A tryptophan on a target loop marks one edge of this binding site, where both helices of a 65-residue minibinder close around its ring. The target is an ABM domain-containing protein from Pseudomonadota.

Target sequence: MSVLFAATPQPPYYAAIFTSLRTQTDQGYGEMAERMVELAGQQAGYLGAESTRDAEGFGITVSYWESEEAIRQWKHNAEHQIAQEKGHTTWYQHFELRIAKVERAYGKAR

Starting binder: SEEEEDKKQLDMLMDLRMQRFALLYEDRAEQGASEEELEELWDQGMGSMDKFVAAFEAAAKKRRQ

Predicted structure:
Amino acid sequence: MSVLFAATPQPPYYAAIFTSLRTQTDQGYGEMAERMVELAGQQAGYLGAESTRDAEGFGITVSYWESEEAIRQWKHNAEHQIAQEKGHTTWYQHFELRIAKVERAYGKAR
Amino acid sequence: SEEEEDKKQLDMLMDLRMQRFALLYEDRAEQGASEEELEELWDQGMGSMDKFVAAFEAAAKKRRQ
Repeated sequence: MSVLFAATPQPPYYAAIFTSLRTQTDQGYGEMAERMVELAGQQAGYLGAESTRDAEGFGITVSYWESEEAIRQWKHNAEHQIAQEKGHTTWYQHFELRIAKVERAYGKAR
Repeated sequence: SEEEEDKKQLDMLMDLRMQRFALLYEDRAEQGASEEELEELWDQGMGSMDKFVAAFEAAAKKRRQ
């Protein structure tokens, strides 16, 4: 239907529900280096994501996963990517992450 | 516009990276990390985000040109 919607399979599957308030303090750091951008879509067991954010920085991003094991492996990969130096940008004022099992799914209407 | 689509993609990718980081952060808290250790971890996570945003913006700007 639209690229806005994840193509999730029939349940069961899992959702990581991230609700946050962004801080819009800094943009556009000029680094000359061109690098490949790592995407969550290459993680085993990832089923897609849906996201929205309003102008005031409040947003919801949901990622979908085949299993809790897939989420745990995704977490493990984060341990290899922690920066050695402090960040100077405060990107988030607040967030909530909730892990849920989707047991039933109903198609979008009109 | 292509620039607006890049911003939307960046926003989603930042949130996904933050979700992954949040899982690590909570795991370390459950393992007994002190408040000082968690604050250091948070600062390091923000450092990783700084680098990601910079790389994304550079690649997007080059592609639009």

That tryptophan is Trp91. The binder's first helix lies across the target's strands, meeting charged Arg22 and Arg53 and hydrophobic Phe18, Phe95 and Leu97, while its second helix mostly meets loops. All structures and binding changes here are computational predictions, not laboratory measurements.

Each round applies two mutations to the template, the best binder so far. Since they come in pairs, neither can take sole credit or blame.

## Round 1: Positions 11 and 18

The pair p.Asp11Gln + p.Met18Trp is expected to reduce affinity, so the starting design remains the template. Binder Asp11 forms a salt bridge and a backbone hydrogen bond with target Arg22, which neutral glutamine only grazes. Tryptophan meets the same target rings as methionine: Phe18, Tyr92 and Phe95. Lost charge pairing is a plausible cause, though the extra bulk could also matter.

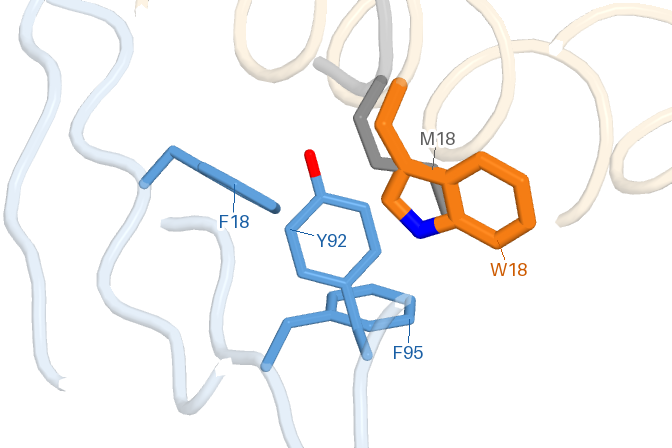
The p.Met18Trp mutation, with the old side chain in gray, the new one in orange, and target Phe18, Tyr92 and Phe95 in blue. Throughout, dashed lines are the polar contacts of just the one model drawn; the text follows the consensus of the predictions, so the two can differ.

## Round 2: Positions 20 and 56

Introducing p.Arg20Ile + p.Phe56Trp is predicted to be damaging, and the template stands. Isoleucine keeps arginine's packing against target Trp74 and Ala78, but its side chain cannot hydrogen bond to Gln81. At binder position 56, the larger ring exchanges target Val37 for Met36. Hydrogen bonds from binder Met14 and Ser48 also disappear, suggesting that the rearranged packing does not repay the polar losses.

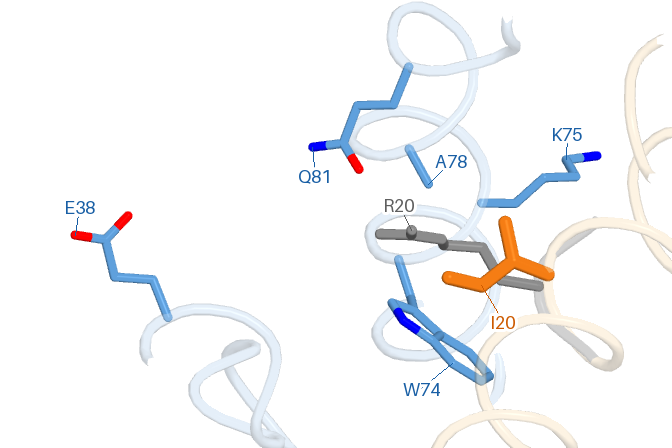
The p.Arg20Ile mutation beside target Trp74, Ala78 and Gln81.

## Round 3: Positions 20 and 50

Together, p.Arg20Gln + p.Asp50Tyr are expected to enhance affinity, and both enter the template. Gln20 still lies against target Trp74 and Ala78, and trades the hydrogen bond to Gln81 for one to the Trp74 backbone. Tyr50 gives up aspartate's hydrogen bonds to target His88, Thr89 and Trp91, resting instead against Tyr29 and Trp91. An amide that reaches the backbone and a ring among aromatic neighbours may each help.

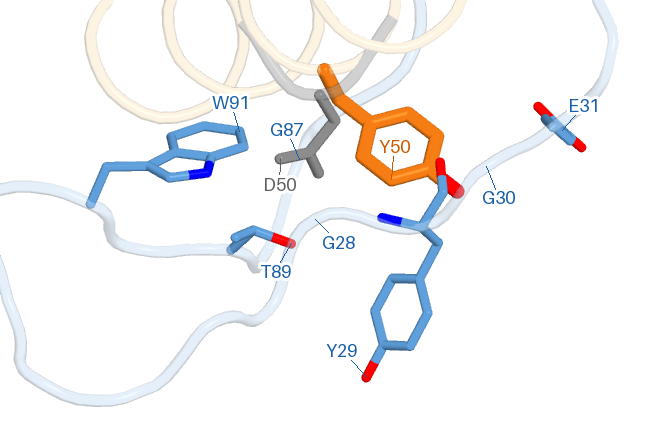
The p.Asp50Tyr mutation with target Tyr29, Thr89 and Trp91.

## Round 4: Positions 14 and 20

The combination p.Met14Ile + p.Gln20Leu is predicted to be severely damaging and is dropped. The binder can no longer be placed reliably, so only the old contacts offer clues. Met14 sat against target Arg22 and Trp91, where isoleucine, branched close to its backbone, may fit poorly. Leucine cannot reproduce the hydrogen bond from binder Gln20 to target Trp74, echoing the polar loss in round 2.

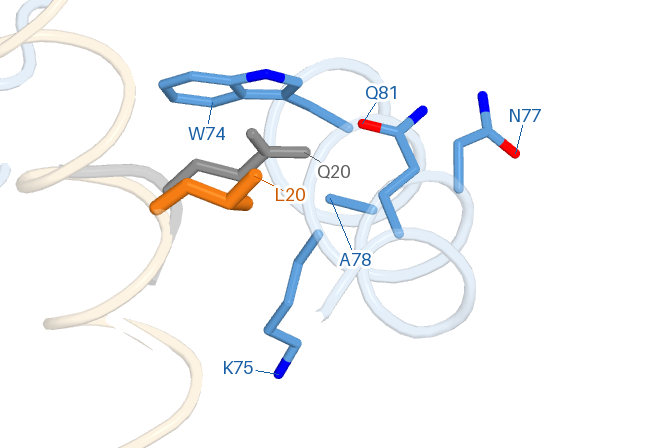
The site of p.Gln20Leu, with target Trp74, Ala78 and Gln81.

## Round 5: Positions 9 and 22

With p.Gln9Glu + p.Ala22Leu, affinity is expected to rise, and this becomes the template. Neither side chain at position 9 has a lasting contact with the target. At position 22, alanine reaches only target Phe95, whereas leucine also reaches Phe18 and Leu97. Fuller coverage of this hydrophobic strand surface seems the likelier explanation.

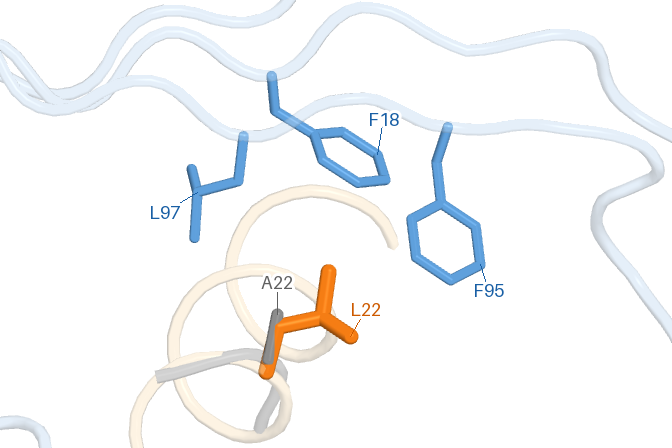
The p.Ala22Leu mutation among target Phe18, Phe95 and Leu97.

## Round 6: Positions 43 and 51

The mutations p.Asp43Glu + p.Lys51His are predicted to be advantageous and are carried forward. Glutamate preserves the contact with target Lys86 and the backbone hydrogen bond to Gly87, and, being a carbon longer, also touches His88. Histidine replaces lysine's contact with target Ala83 with a hydrogen bond to Glu85. Either could improve the fit along this loop.

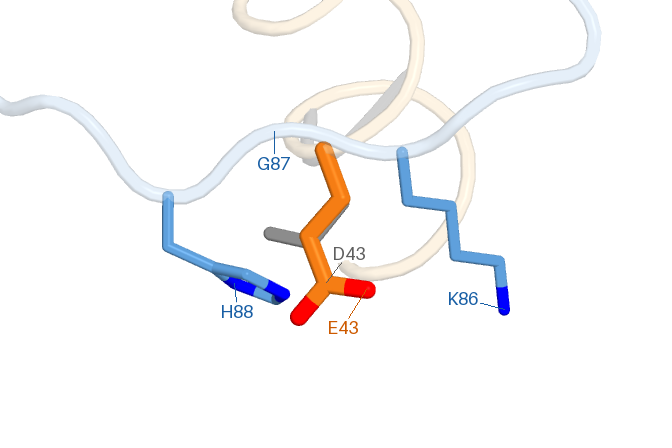
The p.Asp43Glu mutation alongside target Lys86, Gly87 and His88.

## Round 7: Positions 13 and 17

Making p.Leu13Gln + p.Arg17Lys is expected to enhance affinity, so the template takes both. Gln13 settles against target Leu39, which leucine only brushed. Lys17 turns arginine's glancing contacts into hydrogen bonds with the target's Glu38 backbone and Gln81. Elsewhere, binder Asp11 gains a salt bridge to target Arg53. These gains appear to outweigh the loss of the bond between binder His51 and target Glu85.

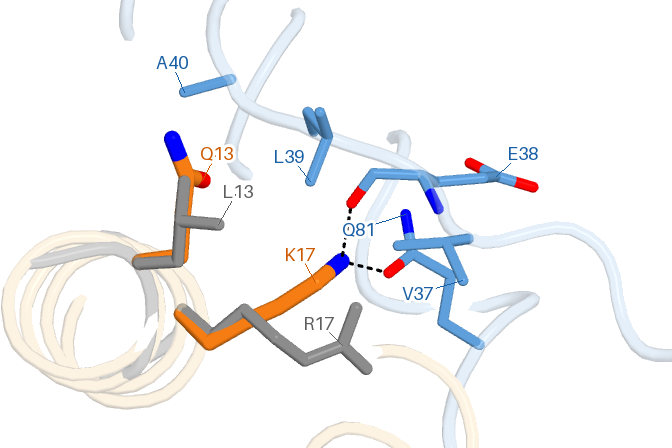
The p.Leu13Gln + p.Arg17Lys pair near target Glu38, Leu39 and Gln81.

## Round 8: Positions 27 and 52

Reduced affinity is expected from p.Asp27Asn + p.Phe52Ala, and neither is kept. Asparagine still touches target Lys75 but lacks the charge for aspartate's salt bridge. Phenylalanine spans target Val37 and Leu39, while alanine reaches only Val37. Binder Gln13 and Leu16 also lose packing nearby, so both weaker charge pairing and thinner hydrophobic contact may contribute.

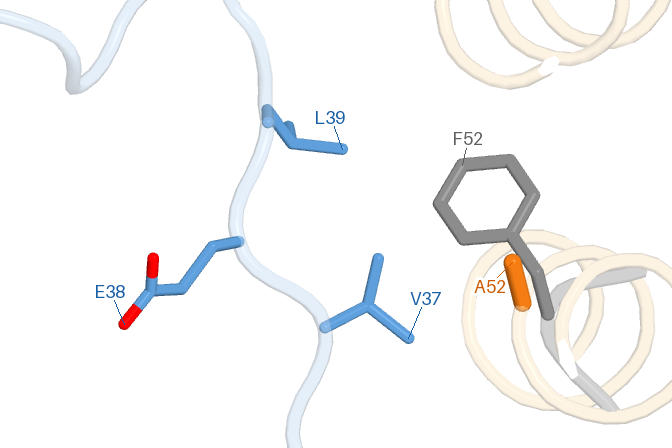
The p.Phe52Ala mutation facing target Val37, Glu38 and Leu39.

## Round 9: Positions 19 and 55

The pair p.Gln19Asn + p.Ala55Phe is predicted to be damaging, leaving the template unchanged. Binder Gln19 sits among target Phe18, Trp74 and Leu97, hydrogen bonding to Ser63 and the Thr61 backbone. The shorter asparagine keeps the packing but loses those bonds, and an unpaired amide in greasy surroundings is probably costly. Phe55 makes closer contact with target Val37 than alanine did, without rescuing the pair.

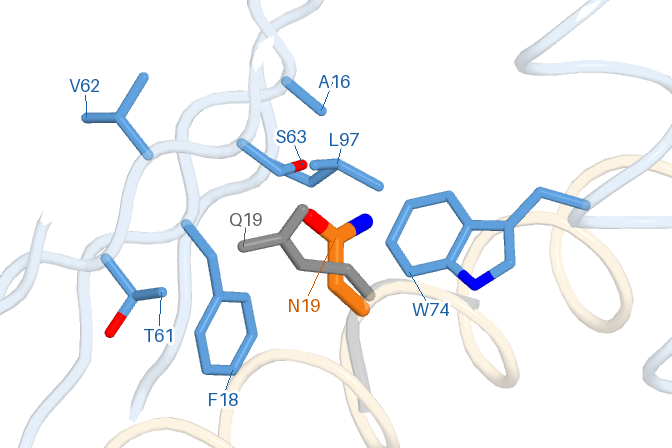
The p.Gln19Asn mutation amid target Phe18, Thr61, Ser63, Trp74 and Leu97.

## Round 10: Positions 5 and 14

Swapping in p.Glu5Asp + p.Met14Leu is predicted to be tolerated, with no clear gain, so the template stays. Either acid at position 5 merely skims the target's N-terminus. Leucine maintains methionine's contacts with target Arg22 and Trp91. Methionine itself thus seems dispensable, which points to isoleucine's shape or the change at position 20 as the trouble in round 4.

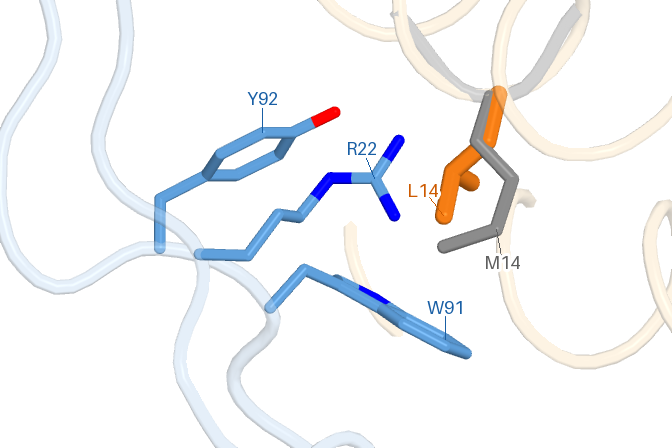
The p.Met14Leu mutation next to target Arg22, Trp91 and Tyr92.

## Round 11: Positions 44 and 51

After p.Gln44Ser + p.His51Glu, expected affinity is about the same, and the pair is not adopted. The small serine gives up most of glutamine's contact with target Ile82. Glutamate forms a salt bridge with target Arg35, whereas histidine had only faint contacts in this template. The effects may cancel, or both positions may matter little.

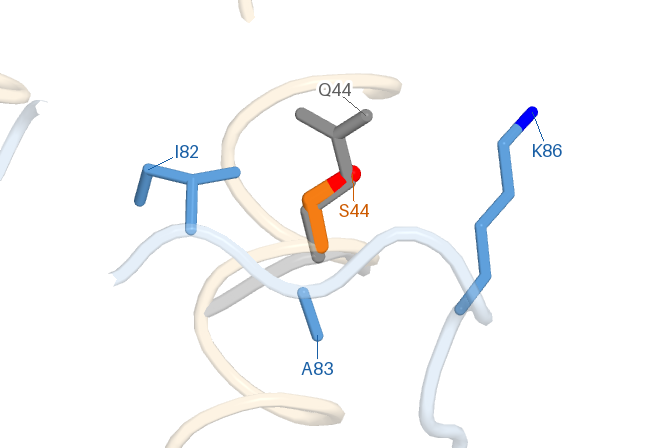
The p.Gln44Ser mutation with target Ile82, Ala83 and Lys86.

## Round 12: Positions 11 and 23

The mutations p.Asp11Gly + p.Leu23Arg are expected to reduce affinity sharply and are discarded. No dependable bound structure emerges, but the template suggests reasons. Glycine removes the salt bridges to target Arg22 and Arg53 and tends to loosen helices. Arginine brings a charge to where leucine nestled among target Ile71, Trp74 and Leu97, right beside positively charged Lys75.

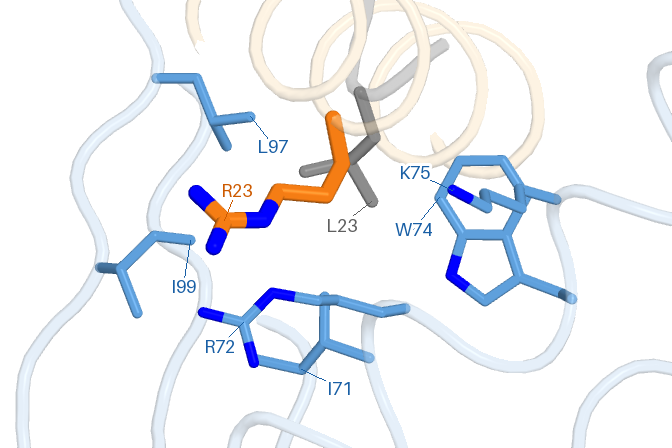
The site of p.Leu23Arg, with target Ile71, Trp74, Lys75 and Leu97.

## Round 13: Positions 55 and 57

A damaging effect is predicted for p.Ala55Arg + p.Glu57Asn, so the template is retained. Before and after, position 55 makes only marginal contact around target Val37, as does position 57 around target Gln27. The contacts do not explain this result.

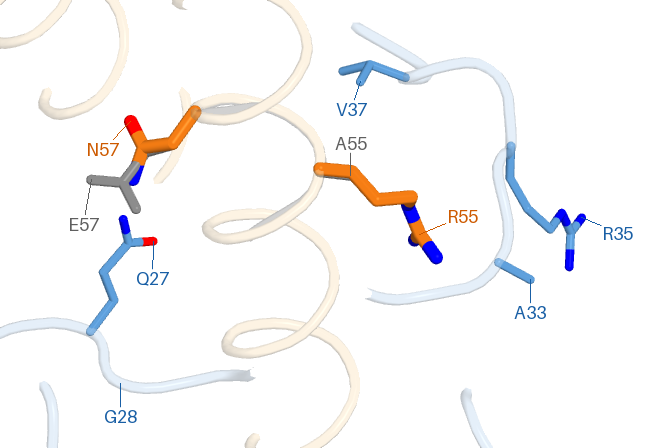
The p.Ala55Arg + p.Glu57Asn pair near target Gln27, Arg35 and Val37.

## Round 14: Positions 22 and 44

Combining p.Leu22Phe + p.Gln44Met is predicted to be tolerated, but does not displace the template. Phenylalanine retains target Phe95 and Leu97 while losing Phe18, and methionine lies against target Ile82 as glutamine did. A side chain larger than leucine seems to offer no obvious benefit at position 22.

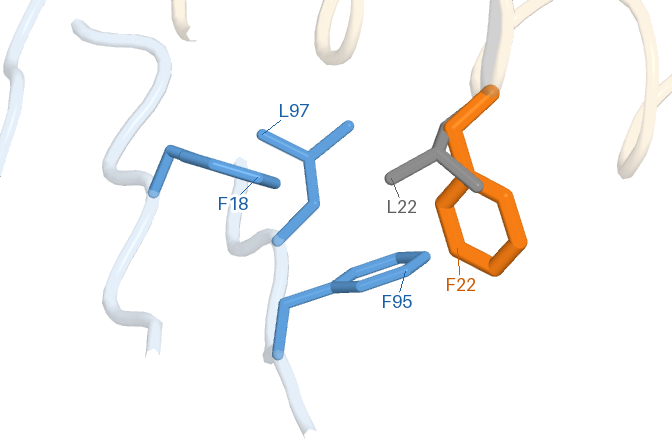
The p.Leu22Phe mutation beside target Phe18, Phe95 and Leu97.

## Round 15: Positions 12 and 16

For p.Met12Arg + p.Leu16Pro, a large drop in affinity is expected, and both are set aside. The variant's placement is too uncertain to read contacts from. In the template, Met12 touches target Ser51, and Leu16 fits against target Ala40, Ala49 and Thr61. Proline probably disrupts the main binding helix, since it cannot donate a backbone hydrogen bond. Arginine may also sit poorly near the target's own arginines.

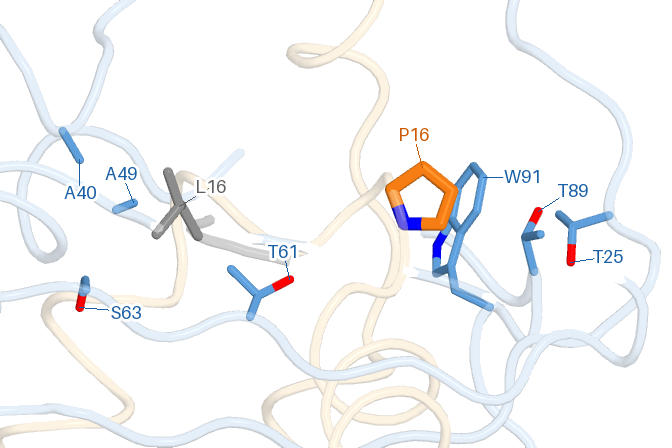
The p.Leu16Pro variant laid onto the template's pose, with target Ala40, Ala49 and Thr61.

## Round 16: Positions 21 and 52

The pair p.Phe21Leu + p.Phe52Tyr is predicted to be damaging and is not carried forward. Leu21 scarcely reaches target Ile82, on which the ring rested. Tyr52 keeps target Val37 and gains a hydrogen bond to the Glu38 backbone, but loses Leu39. New hydrogen bonds, here and elsewhere, apparently fail to make up for the lost hydrophobic packing.

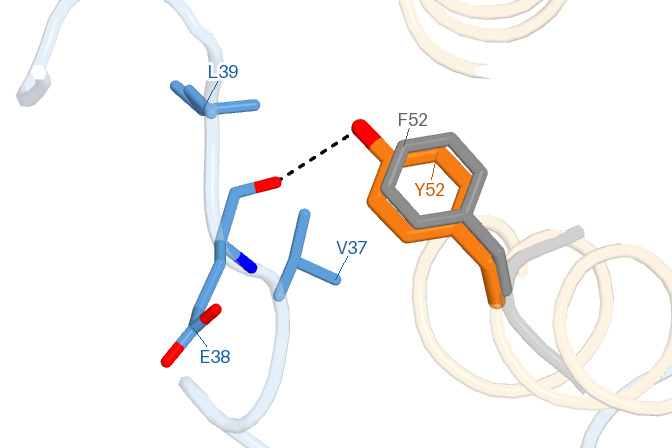
The p.Phe52Tyr mutation alongside target Val37, Glu38 and Leu39.

## What this target wants

The best design is the template from round 7, with a confidently modelled interface and predicted binding far better than at the start. It carries p.Gln9Glu + p.Leu13Gln + p.Arg17Lys + p.Arg20Gln + p.Ala22Leu + p.Asp43Glu + p.Asp50Tyr + p.Lys51His.

Final binder: SEEEEDKKELDMQMDLKMQQFLLLYEDRAEQGASEEELEELWEQGMGSMYHFVAAFEAAAKKRRQ

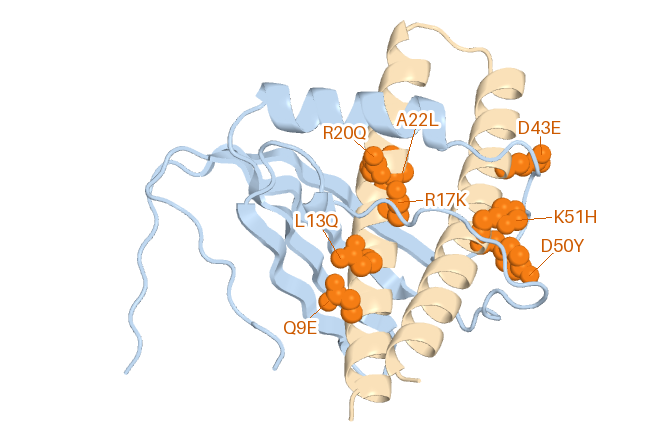
The whole final complex, with the target in pale blue, the binder in pale orange and the side chains that differ from the start as orange spheres.

The predictions favor an unbroken first helix with a hydrophobic face. Binder Leu16, Met18, Leu22 and Leu23 cover the target's strands and the neighbouring helix, with phenylalanine also tolerated at 22. Acids flank this face: Asp11 and the never-mutated Asp15 pair with target Arg22 and Arg53, and Asp27 with target Lys75. Between them, the favored polar side chains have the reach to find hydrogen bond partners: Lys17 to target Glu38 and Gln81, Gln19 to target Thr61 and Ser63, and Gln20 to the target's Trp74 backbone.

Against the loops, the predictions favor aromatic rings, with binder Phe21 on target Ile82, Tyr50 on target Trp91, and Phe52 across target Val37 and Leu39, along with Glu43 beside target Lys86. Binder positions 5, 44 and 51 look more forgiving, and 14 accepts methionine or leucine.

As far as paired mutations can show, the predictions argue against neutralizing the acids at binder positions 11 and 27, shortening Gln19, making position 20 purely hydrophobic, or trimming the rings at 21 and 52. They warn especially against putting proline or glycine into the first helix, or arginine into its hydrophobic face.